Mutating a minibinder against an Oleiphilus response regulatory domain

The binder covers a surface where nonpolar helix side chains and a proline-bearing loop lie beside a cluster of aspartates. The target is a response regulatory domain-containing protein from an unclassified Oleiphilus, and the binder is a helical minibinder of 71 residues.

Target sequence: MNILFVDDDRLIINAIQRNLRDTSWSIDSALSGPEALIKIEQGHYDVIVTDMSMPAMKGDRLLKEVRALDPSITRVILSGYADQSLQLDDAELAHRWLDKPCDAAYLAEVLQEIESERRLL

Starting binder: SLLDLVKQPIYREGMTDEEFEEAVRRAKKIMKRMPDPEKYQRQLDLAERTGKDAFILLQIIKMMEQEIANQ

Folding the sequences together gives this model.
Amino acid sequence: MNILFVDDDRLIINAIQRNLRDTSWSIDSALSGPEALIKIEQGHYDVIVTDMSMPAMKGDRLLKEVRALDPSITRVILSGYADQSLQLDDAELAHRWLDKPCDAAYLAEVLQEIESERRLL
Amino acid sequence: SLLDLVKQPIYREGMTDEEFEEAVRRAKKIMKRMPDPEKYQRQLDLAERTGKDAFILLQIIKMMEQEIANQ
């Protein structure tokens, strides 16, 4: 499964890539929404996991663009308490809405569920 | 290969010990500036005690920085 992680904090990206290093997943990263969109246009991803709170292009705007470009990509968003109203406004924006802070084991469980769901299709 | 295993750094939940200690120092400094430092104290104490929650620790730091920036 090809996963794109999007977060503007390089240390967060490094931490999650290292935590998931022993999986069968191909884990790529982007430090911004625009970088993520470029990578999606140039490659193939099954899942995008984005932080909500990023400078310039927030995660909700990023996922709107991803949905428009390739709706087959499973969309996952990591959001804080203050962002709960966005889920009510557009529940279909993300397939999975995860609360921050989120440990790596729980994120891995969600990704495993997504992988299992995609294989059934 | 065995050679590849010997060359890989040992990480504490995705960071080196030095990176983790730096992150803890940074978190404590940010906590002093928070309007409600108790909000994250329990999770920060747990991350520091175990040394295994680098992904959580870095998320907490980012969340605190964003709260300060939004004041």
């Amino acid at each position: 499964m090809n996963i794109l992680f999007v977060d503007d904090d390089r240390l967060i990206i490094n931490a999650i890539q290292r935590n998931l290093r022993d999986t069968s997943w191909s884990i790529d990263s982007a430090l911004s929404g625009p970088e993520a969109l470029i990578k999606i246009e140039q490659g193939h991803y099954d899942v995008i996991v984005t932080d909500m709170s990023m400078p310039a292009m927030k995660g909700d705007r990023l996922l709107k663009e991803v949905r428009a470009l390739d709706p087959s990509i499973t969309r996952v968003i990591l959001s804080g308490y203050a962002d709960q109203s966005l889920q009510l406004d557009d529940a279909e924006l993300a397939h999975r809405w995860l609360d921050k802070p989120c440990d790596a084991a729980y994120l891995a469980e969600v990704l495993q569920e997504i992988e299992s769901e995609r294989r059934l299709l | 290969s065995l050679l590849d295993l010997v060359k890989q750094p040992i990480y504490r939940e995705g960071m080196t010990d030095e990176e983790f200690e730096e992150a803890v120092r940074r978190a404590k400094k940010i906590m002093k500036r928070m309007p409600d430092p108790e909000k994250y104290q329990r999770q920060l104490d747990l991350a520091e005690r175990t040394g295994k929650d680098a992904f959580i620790l870095l998320q907490i730091i980012k969340m605190m920085e964003q709260e300060i920036a939004n004041q």

All structures and binding outcomes here are computational estimates, and none has been measured. Each trial mutates the template, the best design so far, and is compared with it. Mutated residues always belong to the binder.

1. Which direction does affinity for the target move with Y11->D, M15->W and Q59->Y? Y11 and M15 graze target R18, while Q59 rests on target P101 and hydrogen-bonds to the C102 backbone. Prediction: Sharply downward. No reliable binding pose emerges. Tyrosine may be too bulky to replace that hydrogen bond, though the other mutations could contribute.

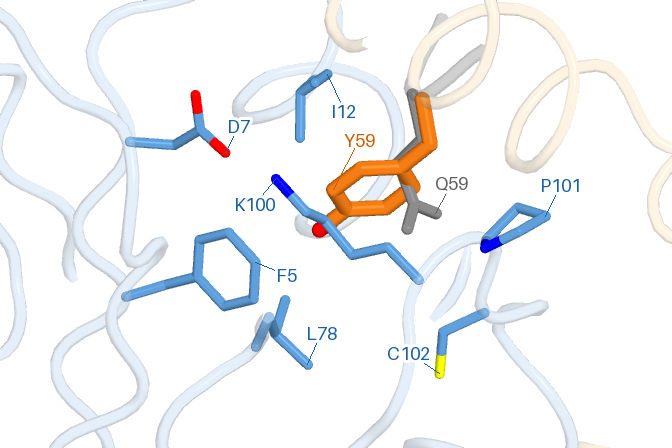
Q59->Y near target K100, P101 and C102, with the old side chain gray, the new one orange and target residues blue. Only one of the repeated predictions is pictured each time, with dashes for its possible hydrogen bonds; a bond that most other predictions lack is treated as absent in the text.

2. Would you expect Y11->V, E19->R and Q66->N to destabilise the complex? Y11 brushes target R18, E19 forms a salt bridge with it, and Q66 hydrogen-bonds to the target's S53 backbone. Prediction: No, stability likely stays about the same. V11 grazes target R18 and R21, R19 has no lasting partner, and N66 only skims S53. The lost polar bonds seem dispensable here, and the template is retained.

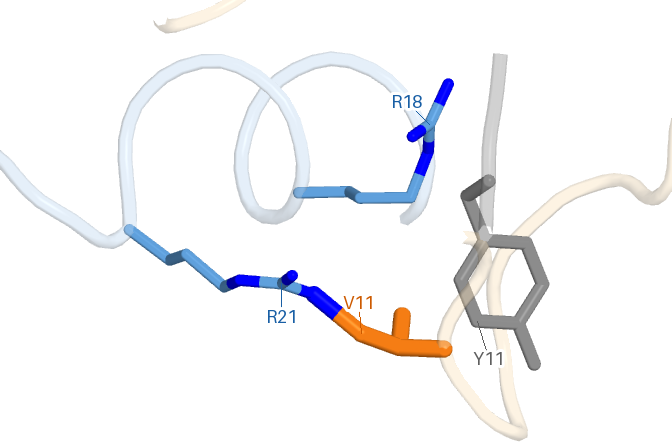
Y11->V near target R18 and R21, with the old binder laid onto the new pose.

3. Should I prioritize M15->E, E19->R and K62->Y when choosing binders to make? M15 grazes target R18 and E19 pairs with it. K62 forms salt bridges with target D7, D8 and D51, lies against I12 and hydrogen-bonds to the S53 backbone. Prediction: No, deprioritize them; binding falls steeply. The complex cannot be placed with confidence. Since E19->R was tolerated earlier, suspicion falls mainly on removing the positive charge from the aspartate cluster.

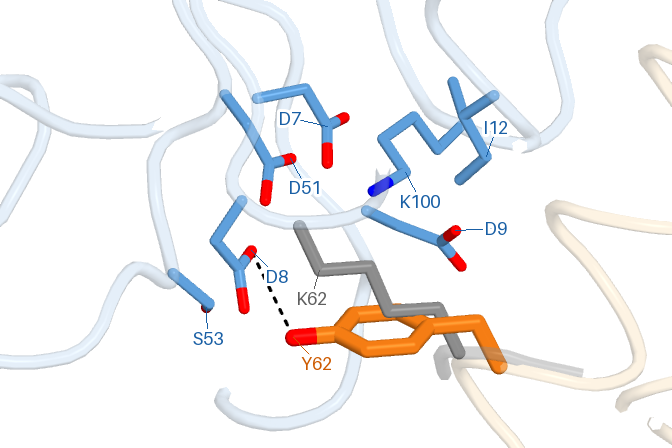
K62->Y beside target D7, D8, D51 and S53.

4. Characterise the binding outcome of Y11->P, Q59->M and K62->S. Y11 skims target R18, Q59 bonds to the target's C102 backbone, and K62 reaches its aspartates. Prediction: Impaired binding. The pose is uncertain. Methionine cannot make glutamine's hydrogen bond, serine is short and uncharged, and proline may disturb its helix, so any of them could be responsible.

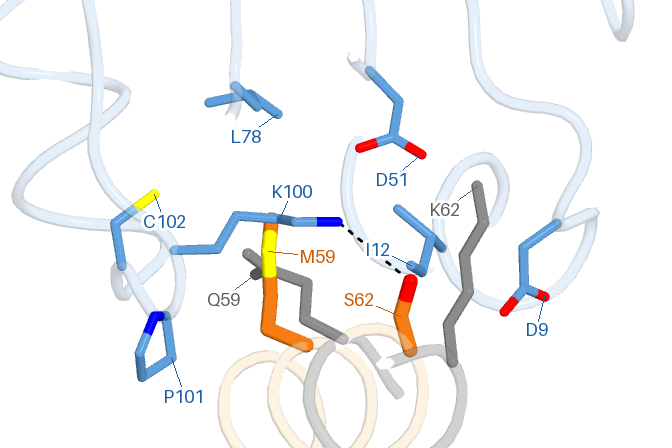
K62->S and Q59->M near target D51, K100, P101 and C102.

5. Categorise G14->M, L58->Q and Q59->P: affinity-enhancing, affinity-reducing or affinity-neutral. The G14 backbone hydrogen-bonds to target R18, L58 covers target L11 and I12, and Q59 meets target P101 and C102. Prediction: Strongly affinity-reducing. No dependable pose is found. Proline probably disrupts the binder's main contact helix, and glutamine is a poor match for a nonpolar patch.

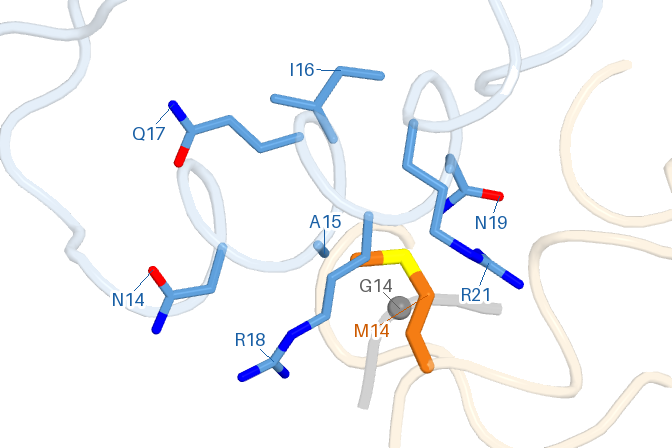
G14->M near target A15, R18 and N19, with the variant laid onto the earlier design's pose.

6. Which way does affinity move with E13->D, F55->M and L58->R? E13 grazes target A15 and N19. F55 nestles among target I12, I16, C102, D103, A104 and L107, and L58 covers L11 and I12. Prediction: Downward. The D13 backbone bonds to target N19, and R58 adds a salt bridge to target D9. However, M55 loses target I12, C102 and L107 while picking up A15, suggesting that new polar bonds cannot make up for a poorly filled pocket.

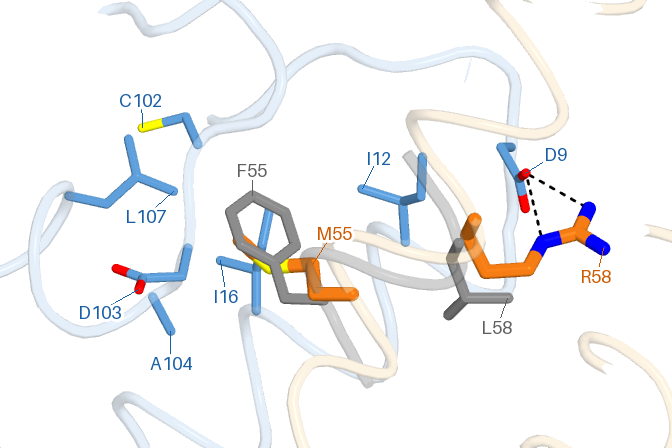
F55->M and L58->R among target D9, I12, I16 and L107.

7. Would you expect G14->S to destabilise the complex? G14 makes a backbone hydrogen bond to target R18. Prediction: No, stability is likely little changed. S14 loses that bond and lightly touches target A15, R18 and N19. This edge apparently has room for a small side chain, but the template keeps glycine.

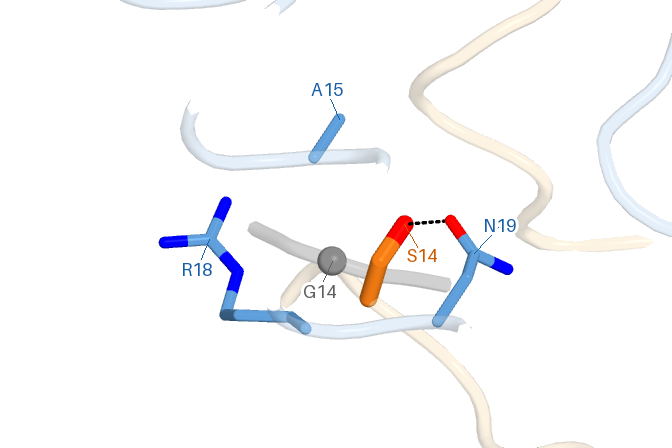
G14->S beside target A15, R18 and N19.

8. Should I prioritize M15->F, R26->L and M63->L? M15 and R26 brush target R18 and L11 respectively, and M63 lies on target K100 and P101. Prediction: No particular reason; binding is essentially unchanged. F15 still grazes R18, L26 makes no stable contact, and L63 keeps methionine's partners, so leucine seems an adequate substitute. The pose shifts, and binder K62 loses target I12 and S53 but keeps its salt bridges.

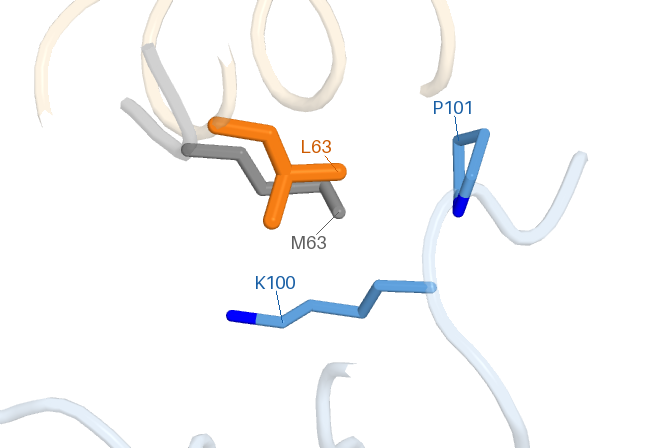
M63->L against target K100 and P101.

9. Characterise the binding outcome of R26->S, Q43->E and K62->L. R26 skims target L11, Q43 leans on target P101, and K62 pairs with the target's aspartates. Prediction: Impaired binding. No trustworthy pose results. Leucine offers the acidic cluster no countercharge, a plausible cause, although it is not tested alone.

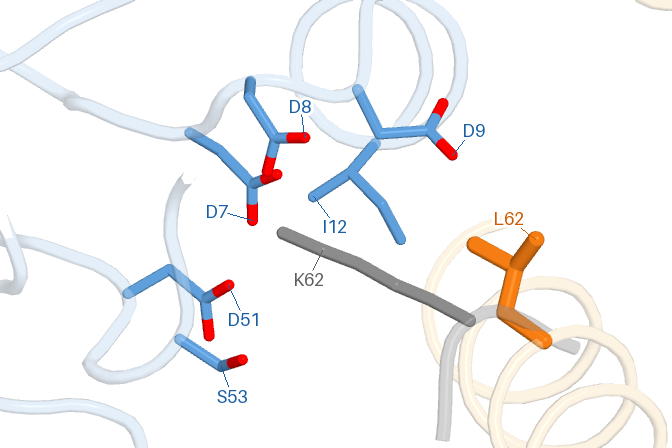
K62->L near target D7, D8, I12 and D51.

10. Do E13->M, E19->K and F55->I together enhance affinity, reduce it or leave it alone? E13 brushes target A15 and N19, E19 pairs with target R18, and F55 fills the pocket between target I12 and L107. Prediction: Affinity-reducing. M13 and K19 have no lasting contacts, and I55 reaches only target A15, I16 and A104. Binder Q59 and M63 also slip off target P101. Isoleucine probably cannot span the pocket as the aromatic ring does.

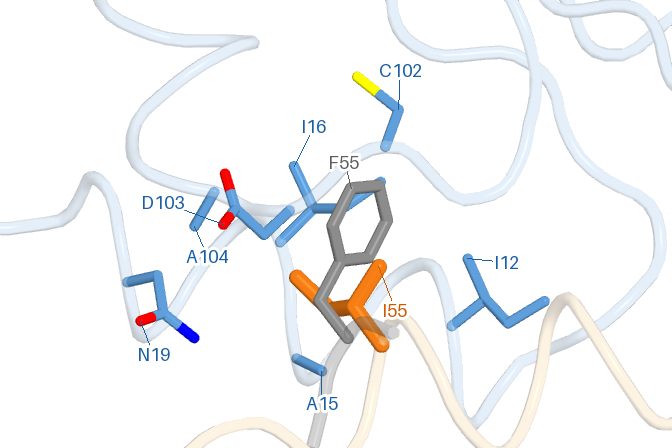
F55->I among target I12, A15, I16 and A104.

11. Which direction does affinity move with P37->K? P37 sits in the binder's fourth helix and has no regular contact with the target. Prediction: Sharply upward. This becomes the template. K37 makes no stable contact either, but binder E22 now meets target L11, I56 meets P101, and D53 approaches the like-charged D103. The effect looks indirect: replacing proline may let the helix settle into a better position.

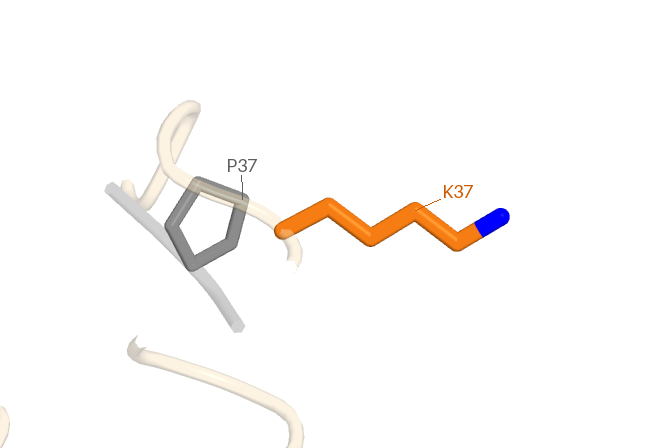
P37->K, with the old binder laid onto the new pose and no target residue close enough to draw.

12. Would you expect A47->I, I56->S and M63->A to destabilise the complex? A47 has no lasting target contact, I56 lies across target P101, C102 and D103, and M63 covers K100 and P101. Prediction: Yes, it is likely destabilised a great deal. I47 and A63 have no steady partners, and S56 keeps only D103. The pose shifts, and binder E19 and E22 leave target L11. Shrinking positions 56 and 63 together may remove too much support from the target's loop.

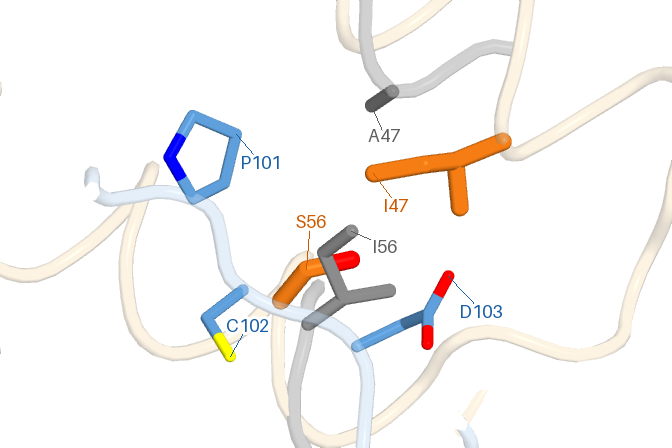
I56->S and A47->I near target P101, C102 and D103.

13. Should I prioritize R26->W, I56->R and Q59->R? In this template R26 forms a salt bridge with target D9, while I56 and Q59 sit against the target loop around P101 and C102. Prediction: No, deprioritize them; binding drops greatly. The pose becomes unreliable. The arginines may crowd the loop and repel target K100, and tryptophan cannot keep the salt bridge.

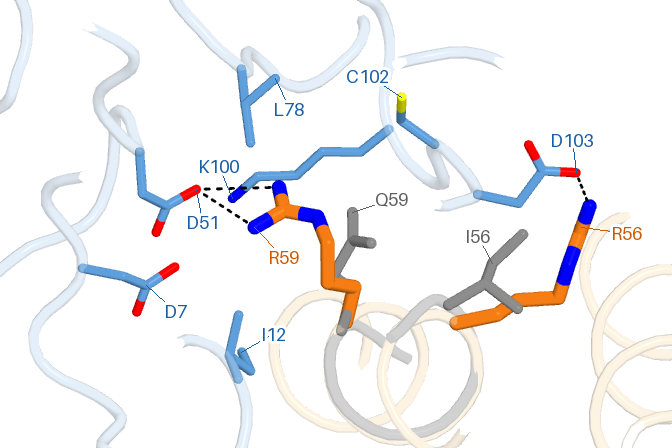
Q59->R and I56->R near target K100, C102 and D103.

14. Characterise the binding outcome of Q8->R. Q8 lies in a binder loop with no persistent target contact. Prediction: Essentially unchanged binding. R8 finds no partner either, so its charge is probably too remote to matter. The template stays as it is.

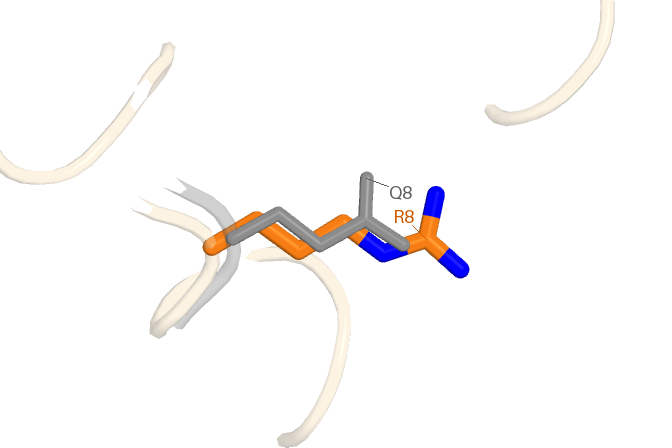
Q8->R, with no target residue close enough to draw.

15. Categorise L46->Q, F55->L and K62->E by their effect on affinity. L46 touches target P101, F55 occupies the nonpolar pocket, and K62 pairs with target D7, D8 and D51. Prediction: Affinity-reducing. Q46 keeps P101, but L55 loses target I12, C102 and L107. E62 gains a salt bridge to target K100 while facing like charges at D7, D8, D9 and D51. Repulsion and looser packing probably both contribute.

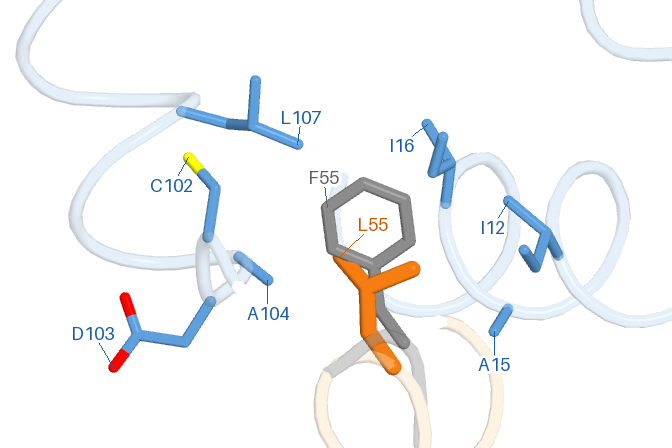
F55->L among target I12, A15, I16 and L107.

16. Where does affinity go with M15->I, K52->L and A54->V? M15 and A54 graze target R18 and A15 respectively, and K52 lies against target D103. Prediction: Steeply downward. I15 and V54 keep their light contacts, but L52 leaves D103 and binder I56 loses target C102. Removing a positive charge beside an aspartate may hurt, though these small contact changes do not fully explain the drop.

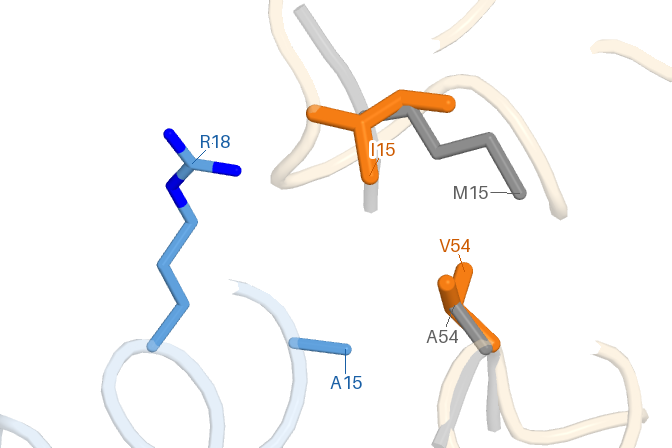
A54->V and M15->I near target A15 and R18.

17. Would you expect K32->A, Q43->Y and I56->S to destabilise the complex? K32 and Q43 have no stable target contacts in this template, and I56 spans target P101 to D103. Prediction: No, the complex is likely stabilised. All three mutations enter the template. A32 and Y43 have no lasting partners, S56 touches only target D103, and binder D53 now packs there too. Binder M63 loses target K100 and P101, so the contacts do not explain the gain. Serine at 56 is evidently acceptable in this combination.

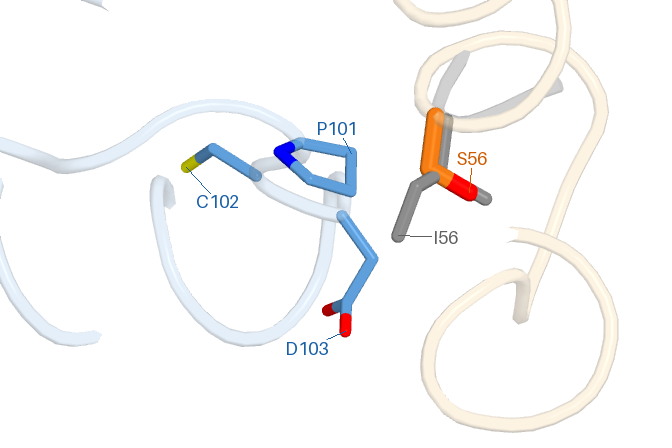
I56->S beside target P101, C102 and D103.

18. Should I prioritize T50->K? T50, in the fourth helix, lightly touches target P101 and D103. Prediction: No, deprioritize it; binding falls sharply. K50 forms a salt bridge with D103, but across the interface binder E19 loses target L11, N14 and R18. The longer side chain may tilt the binder, so an attractive local pair need not help the whole complex.

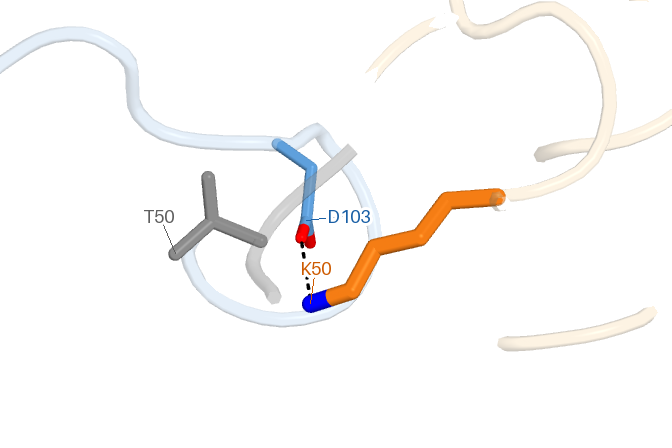
T50->K beside target D103, with the old binder laid onto the new pose.

19. Characterise the binding outcome of R33->E, P35->K and A47->I. None of these residues, in the third helix, the following loop and the fourth helix, has a steady target contact. Prediction: Improved binding. The mutations are carried forward. The new side chains also lack target partners, while binder M63 regains target K100. A subtle adjustment of the binder's fold is plausible, but no single mutation can take the credit.

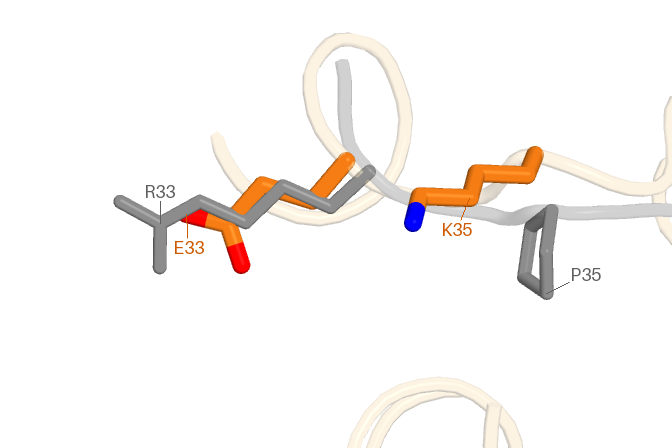
R33->E and P35->K, with no target residue close enough to draw.

The best design comes from trial 19 and carries K32->A, R33->E, P35->K, P37->K, Q43->Y, A47->I and I56->S. Its interface is modelled with confidence, and its predicted binding is far better than the starting binder's.

Final binder: SLLDLVKQPIYREGMTDEEFEEAVRRAKKIMAEMKDKEKYQRYLDLIERTGKDAFSLLQIIKMMEQEIANQ

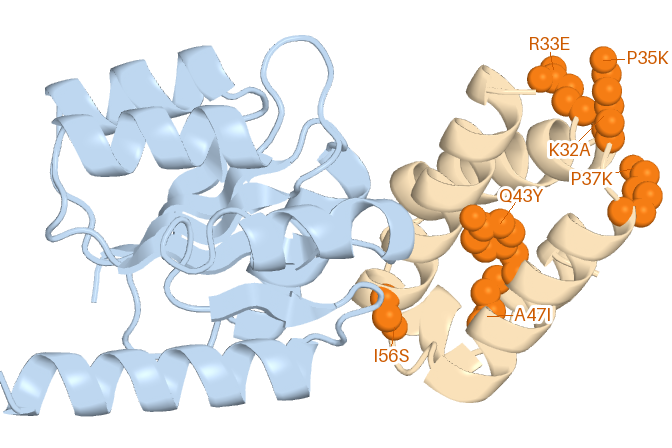
The final complex, with the target pale blue, the binder pale orange and side chains that differ from the start as orange spheres.

For this target, the predictions favor an interface carried by the binder's fifth helix. They favor an aromatic F55 in the pocket lined by target I12, I16 and L107, a nonpolar L58 over target L11 and I12, a hydrogen-bonding Q59 at the target's C102 backbone, and a positive K62 against target D7, D8 and D51. Every variant changing one of these positions fares worse, though always with other mutations present. Binder position 63 accepts methionine or leucine, 56 can be small, and the edge facing target R18 tolerates some change.

The predictions disfavor smaller aliphatic residues at 55, neutral or acidic ones at 62, tyrosine, arginine, methionine or proline at 59, and lysine at 50. Extra salt bridges are no guarantee of improvement. The clearest computed gain comes from replacing proline with lysine at 37, away from the target, so the framework that positions the contact residues deserves attention too.